# Side-chain swaps in a minibinder against a plant MIF homolog

Target, a macrophage migration inhibitory factor (MIF) homolog from flowering plants (Mesangiospermae): MPCLNVSTNVNLEGVDTSAILAEASKSVADIIGKPEAYVMVVLKGSVPMAFGGTQEPAAYGELVSIGGLNPNVNKKLSAGIASILESKLSVPKSRFYLKFNDSKGSDFGWNGSTF

Starting binder, a helical miniprotein of 94 residues: HLTPAEAAALFKQAREDLISIMEYFERRLRAVGASGAEQRAFVRLAMGFFDRLQEMKFELGPRVSERAVELLKARARRRMQEYFDAVAERRRRQ

This is the structural model for those sequences.
């Protein structure tokens, strides 16, 4: 049940966000090894953001999952998502933070209850 | 031992096979009117097999045997079938 939430200061107007969402969703599913049907991706643009004291293109993400996260998986997720944001939004990899959060099923709601 | 490429292909195929099995039983559960609670419990069951496959990949990599992966898939199919049968039996009692 992975959920990737990305905020960026890049303006998404005119950007093919459907392509970004689809590529990120498949990448998360493939790297974590879970069905894409249970992967969620959220992308927020035009968020006021500074990194290193500048407002140049940057992004912050959080990835929550019920299991499936470990150092090797996290490195691959970081690299894969950073590549998508760089190619699609011109956010340099050096200006992107991604936080990984392991969750219990009881702390993750779905279908009117928790897992 | 497998080559790294052979191991990657094996794990990729195994993941695709588990997805197909899960989707099949999800459809069957919906068709028999499985409750939200029954659907949630099924998803927990199914995700356990994806976690085990990922653990095999991380711990063994090229040292994985094709037989071990086939046994994992077979167990997943049996457990999901057993779960479905229990749900279907409950519906017949209504």
């Amino acid at each position: 049940m992975p959920c990737l939430n990305v905020s960026t200061n890049v303006n998404l107007e005119g950007v093919d966000t459907s392509a970004i969402l689809a590529e990120a969703s498949k990448s998360v599913a493939d790297i974590i090894g879970k069905p894409e049907a249970y992967v969620m991706v959220v992308l927020k643009g035009s968020v006021p953001m500074a990194f290193g004291g500048t407002q140049e293109p940057a992004a912050y993400g959080e990835l929550v999952s019920i299991g499936g996260l470990n150092p090797n998986v996290n490195k691959k997720l970081s690299a894969g998502i950073a590549s998508i944001l760089e190619s699609k939004l011109s956010v340099p990899k050096s200006r992107f933070y991604l936080k990984f959060n392991d969750s219990k099923g009881s702390d993750f709601g779905w279908n009117g209850s928790t897992f | 031992h497998l080559t790294p490429a052979e191991a990657a292909a094996l794990f990729k195929q195994a993941r695709e096979d588990l997805i197909s099995i899960m989707e099949y039983f999800e459809r069957r559960l919906r068709a028999v009117g499985a409750s939200g609670a029954e659907q949630r419990a099924f998803v927990r069951l199914a995700m356990g097999f994806f976690d085990r496959l990922q653990e095999m990949k991380f711990e063994l990599g090229p040292r994985v045997s094709e037989r071990a992966v086939e046994l994992l898939k077979a167990r997943a199919r049996r457990r999901m079938q057993e779960y479905f049968d229990a749900v279907a039996e409950r519906r017949r009692r209504q």

The site on the target combines helical residues (Ala29 to Ile32, Val73 and Lys76) with loop residues (Met1, Gly33 to Pro35, Tyr38, Ile66 and the stretch from Trp110 to Phe115). The binder faces it with its first two helices. All structures and outcomes here are computed, and none comes from a binding measurement.

## Trial 1: Met22 to Gly

Against the starting design, Met22 to Gly is predicted to bind worse. In the binder's first helix, Met22 rests against target Tyr38, and with glycine the complex can no longer be modelled reliably. Glycine offers the ring no side chain and also tends to destabilize helices, so either effect could contribute.

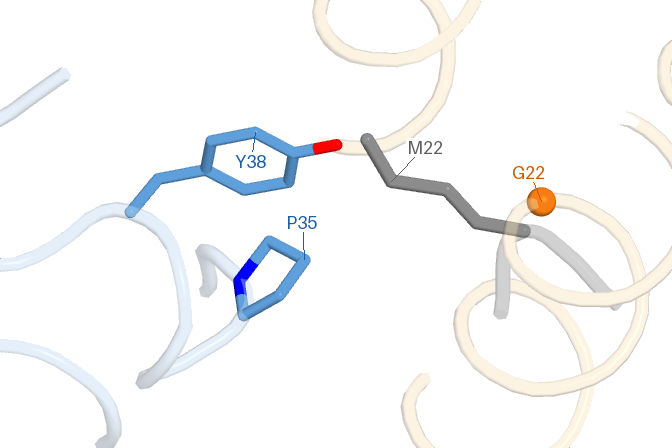
Met22 to Gly near target Pro35 and Tyr38, with the old side chain in gray, the new in orange and target residues in blue. Each close-up shows one of several predicted models, with close polar atoms joined by dashes; the text counts only contacts that most of the models share.

## Trial 2: Phe50 to Ile

Swapped into the starting design, Phe50 to Ile impairs predicted binding. Phe50, in the second helix, lies against target Pro35, while the variant has no dependable placement. Aromatic faces pair well with proline rings, and a shorter, branched isoleucine probably cannot supply the same surface.

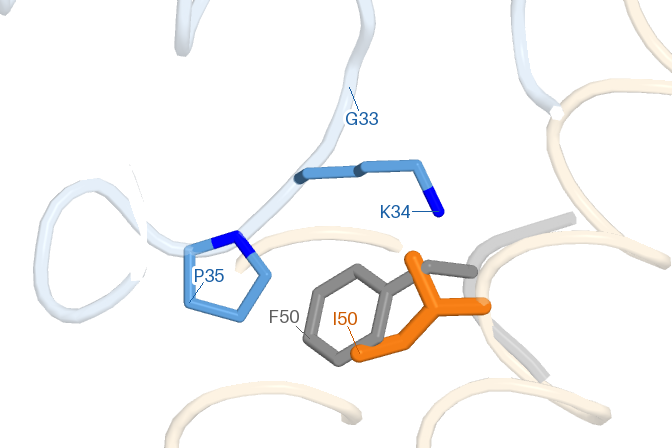
Phe50 to Ile beside target Gly33, Lys34 and Pro35.

## Trial 3: Glu16 to Ala

The model suggests that Glu16 to Ala leaves affinity about where it was. Neither side chain at this first-helix position makes lasting contact with the target. The starting design stays.

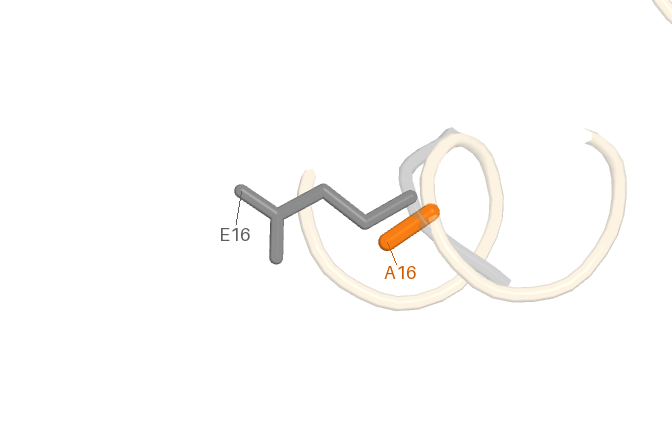
Glu16 to Ala, with no target residue close enough to draw.

## Trial 4: Arg44 to Met

With Arg44 to Met in place, the binder is expected to outbind the starting design. From the second helix, arginine only grazes target Phe115, whereas methionine packs against it. A flexible, uncharged side chain plausibly suits this hydrophobic surface better. Met44 is carried forward.

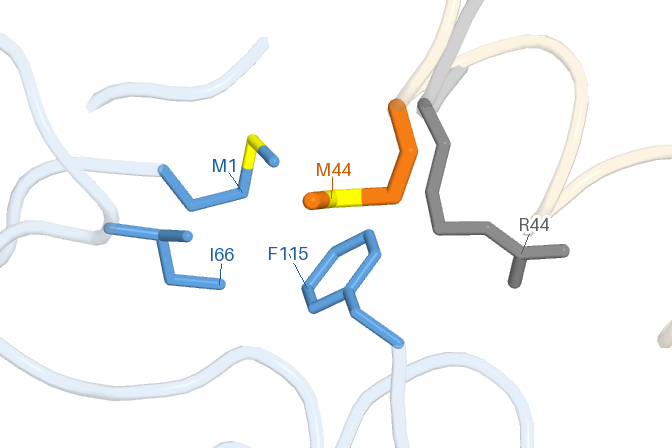
Arg44 to Met among target Met1, Ile66 and Phe115.

## Trial 5: Ile19 to Arg and Glu26 to His

Together, Ile19 to Arg and Glu26 to His are predicted to bind far worse than the best design so far. In the first helix, Ile19 covers target Pro35, and Glu26 both touches and hydrogen-bonds to target Tyr38. After the swaps, the binder's position is uncertain. Putting a charge against proline and disturbing the tyrosine's partner could each hurt, but this trial cannot separate them.

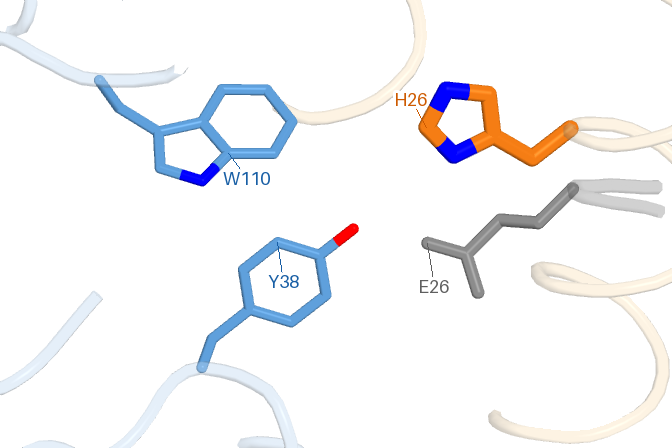
Glu26 to His near target Tyr38 and Trp110.

## Trial 6: Met47 to Phe

Introduced into the best design so far, Met47 to Phe weakens modelled binding. Both side chains reach from the second helix to target Met1, Lys34, Pro35 and Tyr38, so the contacts do not explain the loss. Methionine stays.

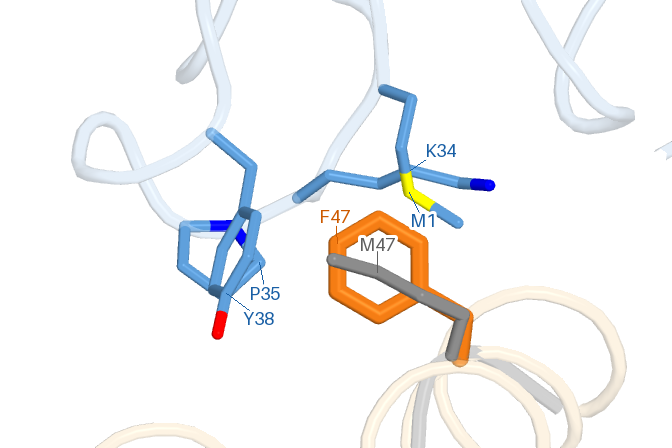
Met47 to Phe among target Met1, Lys34, Pro35 and Tyr38.

## Trial 7: Gln39 to Pro

The model puts affinity roughly level after Gln39 to Pro. Glutamine only brushes target Asn111, and proline makes no consistent contact. Proline often disrupts helices, but may be tolerated this near the beginning of the second helix. The swap is not kept.

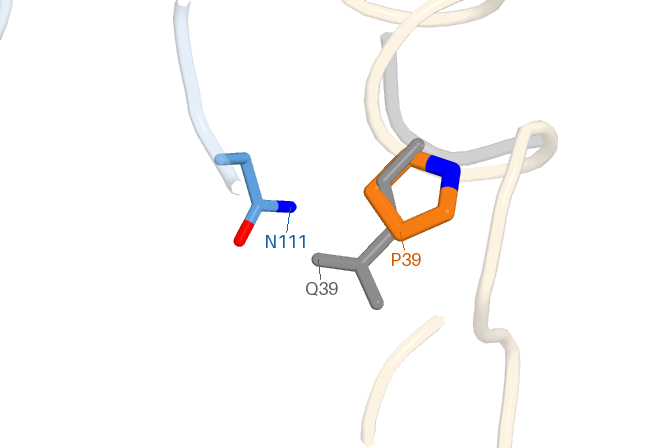
Gln39 to Pro near target Asn111.

## Trial 8: Glu26 to Leu

With Glu26 to Leu, the binder is expected to underperform the best design so far. Leucine cannot hydrogen-bond to target Tyr38 and hardly reaches it. Although binder Gln54 gains packing on target Ile32, binder Arg40 loses its bond to the target's Asn111 backbone, and binder Val43 loses target Trp110 and Phe115. The glutamate may therefore help seat this whole end of the interface.

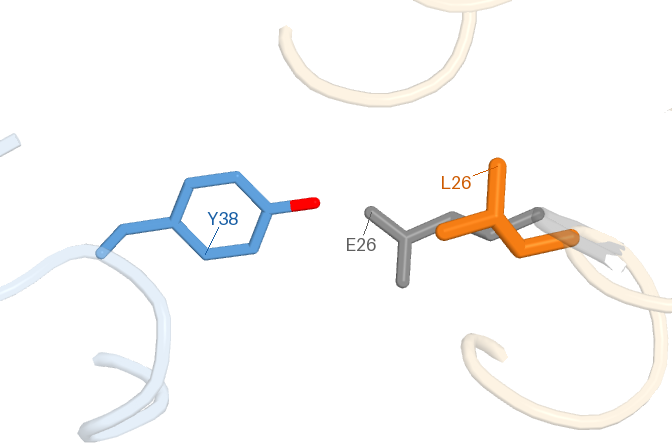
Glu26 to Leu beside target Tyr38.

## Trial 9: Arg40 to Ala and Phe58 to Tyr

Compared with the best design so far, Arg40 to Ala with Phe58 to Tyr gives far better predicted binding. The swaps sit at opposite ends of the second helix. Arg40 packs on target Trp110 and Ser113 and bonds to the backbone of Asn111 and Thr114. Alanine gives up those bonds and nestles against Trp110 and Phe115.

Phe58 touches target Asn72, whereas tyrosine lies against Val73 and Lys76 and hydrogen-bonds to the Ile31 backbone. Binder Gln39 also gains a bond to target Asn111, and binder Gln54 packs on target Ile32. A closer fit at one end and a new polar anchor at the other are both plausible causes, though neither is isolated. Both swaps are carried forward.

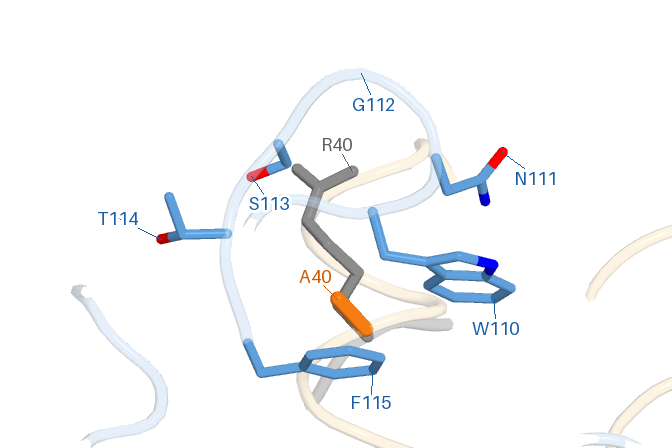
Arg40 to Ala against the target loop from Trp110 to Phe115.

## Trial 10: Ala37 to Lys and Phe50 to Gln

Swapped in together, Ala37 to Lys and Phe50 to Gln reduce predicted binding. Ala37 scarcely meets target Ser113, while lysine packs against it and bonds to the Thr114 backbone. Gln50, however, only skims target Gly33 and Pro35, and binder Tyr58 loses target Lys76. Losing the ring over Pro35 would fit trial 2, but the lysine's own effect is unknown.

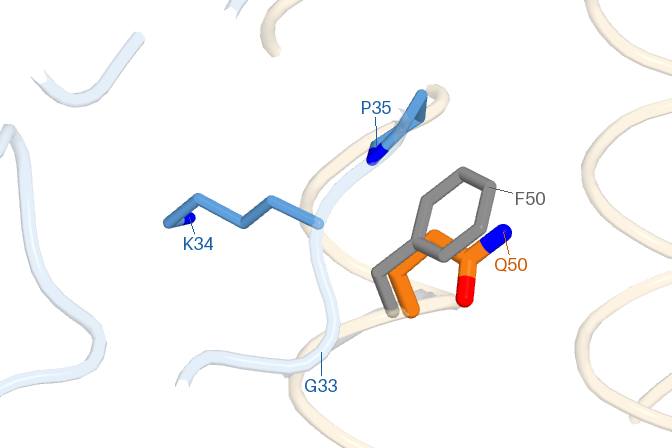
Phe50 to Gln beside target Gly33, Lys34 and Pro35.

## Trial 11: Arg91 to Leu

The model suggests that Arg91 to Leu makes little difference to affinity. This third-helix position has no persistent target contact with either side chain, and arginine stays.

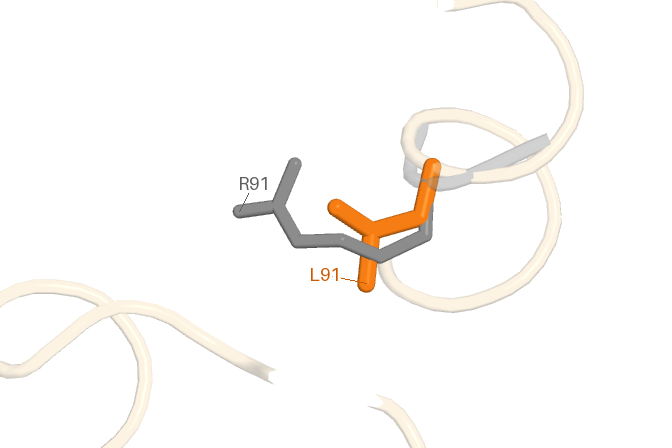
Arg91 to Leu, with no target residue near enough to show.

## Trial 12: Val43 to Met

With Val43 to Met in place, the binder is predicted to fall far below the best design so far. Valine, in the second helix, fits among target Met1, Tyr38, Trp110 and Phe115. Methionine keeps the aromatic contacts but loses Met1, and binder Met47 comes away from target Tyr38. The longer side chain probably crowds a snug space and displaces nearby packing.

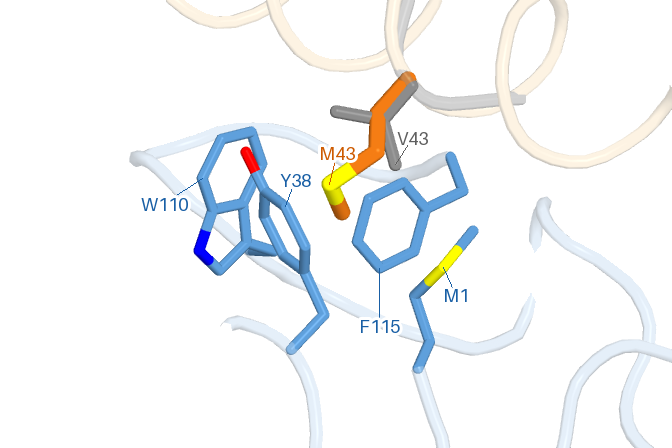
Val43 to Met among target Met1, Tyr38, Trp110 and Phe115.

## Trial 13: Arg15 to Lys and Asp51 to Asn

Against the best design so far, Arg15 to Lys with Asp51 to Asn is about equivalent in predicted binding. In the first helix, Arg15 forms a salt bridge with target Asp30 and bonds to the Lys34 backbone. Lysine keeps these, adds a bond to the Ala29 backbone and packs on Gly33 and Lys34.

In the second helix, neutral Asn51 gives up aspartate's salt bridge with target Lys34, and binder Gln54 loses its bond to the target's Ile32 backbone. Gains and losses may cancel, and the pair is not kept.

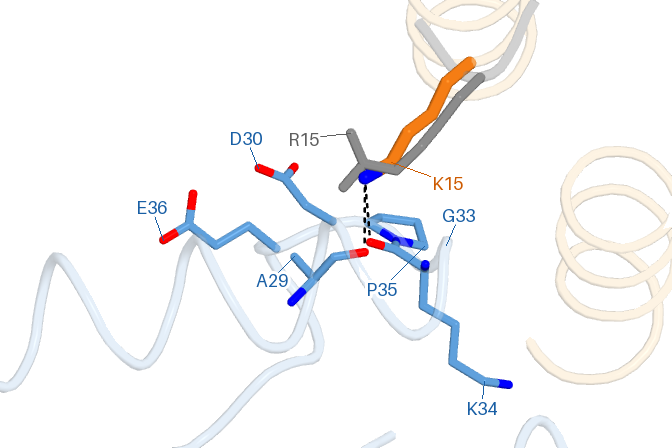
Arg15 to Lys near target Ala29, Asp30, Gly33 and Lys34.

## Trial 14: Arg15 to Lys

Swapped alone into the best design so far, Arg15 to Lys boosts predicted binding. Lysine bonds to the backbone of target Ala29 and Lys34, this time without the Asp30 salt bridge. Binder Gln54 trades its backbone bond to target Ile32 for one to Asp30 and packs on Gly33.

Lysine's compact amino group may fit these backbone carbonyls better than arginine's broad tip. The comparison with trial 13 also implies that Asp51 to Asn carries a cost, probably the lost salt bridge. Lys15 is carried forward.

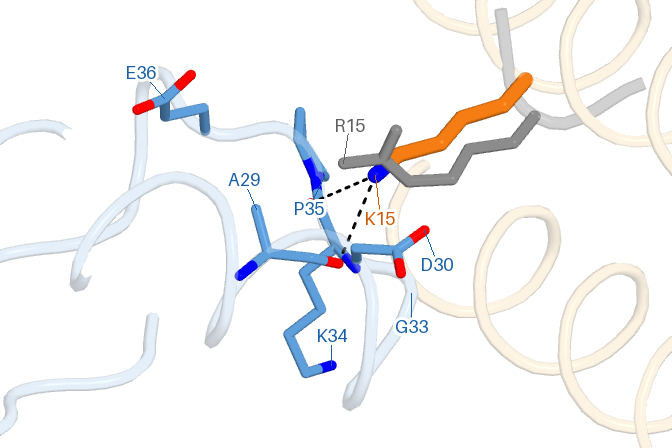
Arg15 to Lys beside the target stretch that includes Ala29, Asp30 and Lys34.

## Trial 15: Ala86 to Gln

The model finds affinity essentially unchanged by Ala86 to Gln. Neither residue engages the target steadily from this spot in the third helix, and alanine stays.

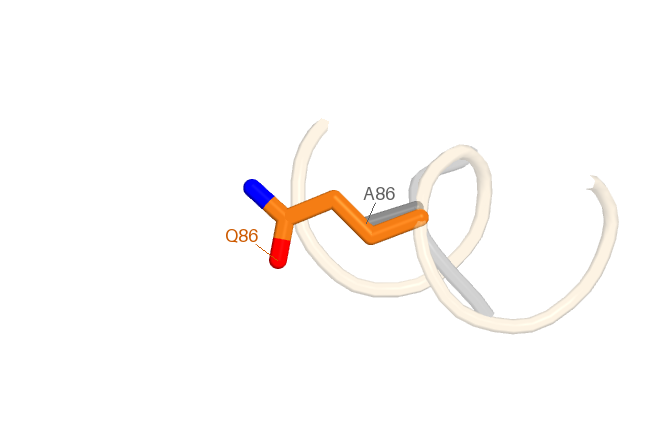
Ala86 to Gln, with no target residue within drawing range.

## Trial 16: Met47 to Phe

With Met47 to Phe in place, the binder is expected to match the best design so far. Both residues again touch target Met1, Lys34, Pro35 and Tyr38. The penalty in trial 6 may depend on the surrounding sequence, although these contacts do not show how. Methionine is retained.

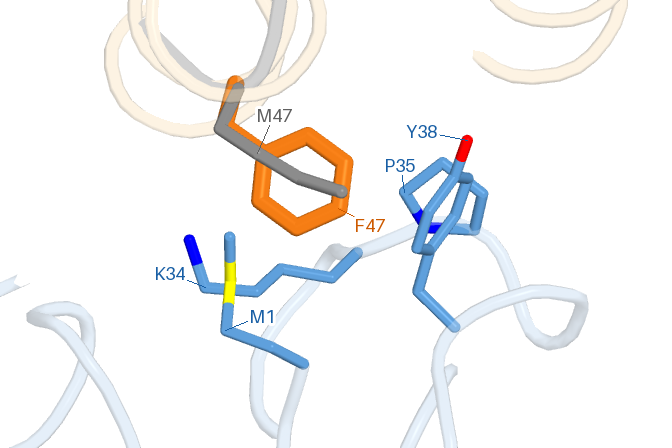
Met47 to Phe alongside target Met1, Lys34, Pro35 and Tyr38.

## The final design

The best design overall comes from trial 14 and carries Arg15 to Lys, Arg40 to Ala, Arg44 to Met and Phe58 to Tyr. Its interface is modelled with confidence, and it is predicted to bind far better than the start.

Final sequence: HLTPAEAAALFKQAKEDLISIMEYFERRLRAVGASGAEQAAFVMLAMGFFDRLQEMKYELGPRVSERAVELLKARARRRMQEYFDAVAERRRRQ

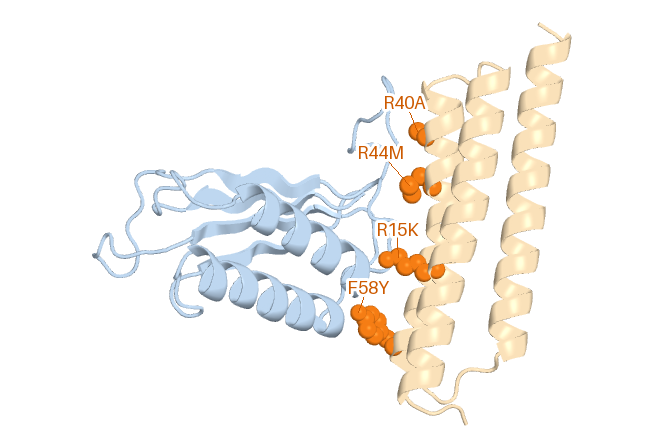
The final complex, with the target in pale blue, the binder in pale orange and the changed side chains as orange spheres.

## What this target wants from a binder

The predictions favor a hydrophobic center with carefully sized side chains. Compact binder Val43 fits among the target's aromatic rings, Met44 covers target Ile66 and Phe115, and Met22 meets target Tyr38. Binder Ile19, Met47 and aromatic Phe50 gather around target Pro35.

Around this center, they favor well-placed polar groups: binder Glu26 for target Tyr38, Asp51 for target Lys34, and Lys15 and Gln54 for the target backbone. Small Ala40 and hydroxyl-bearing Tyr58 are supported as a pair.

The modelled results argue against lengthening binder Val43, stripping Met22 of its side chain, removing the ring at 50, or giving up the carboxylates at 26 and 51. Phenylalanine at 47 brings no predicted gain, nor do the swaps tried away from the interface.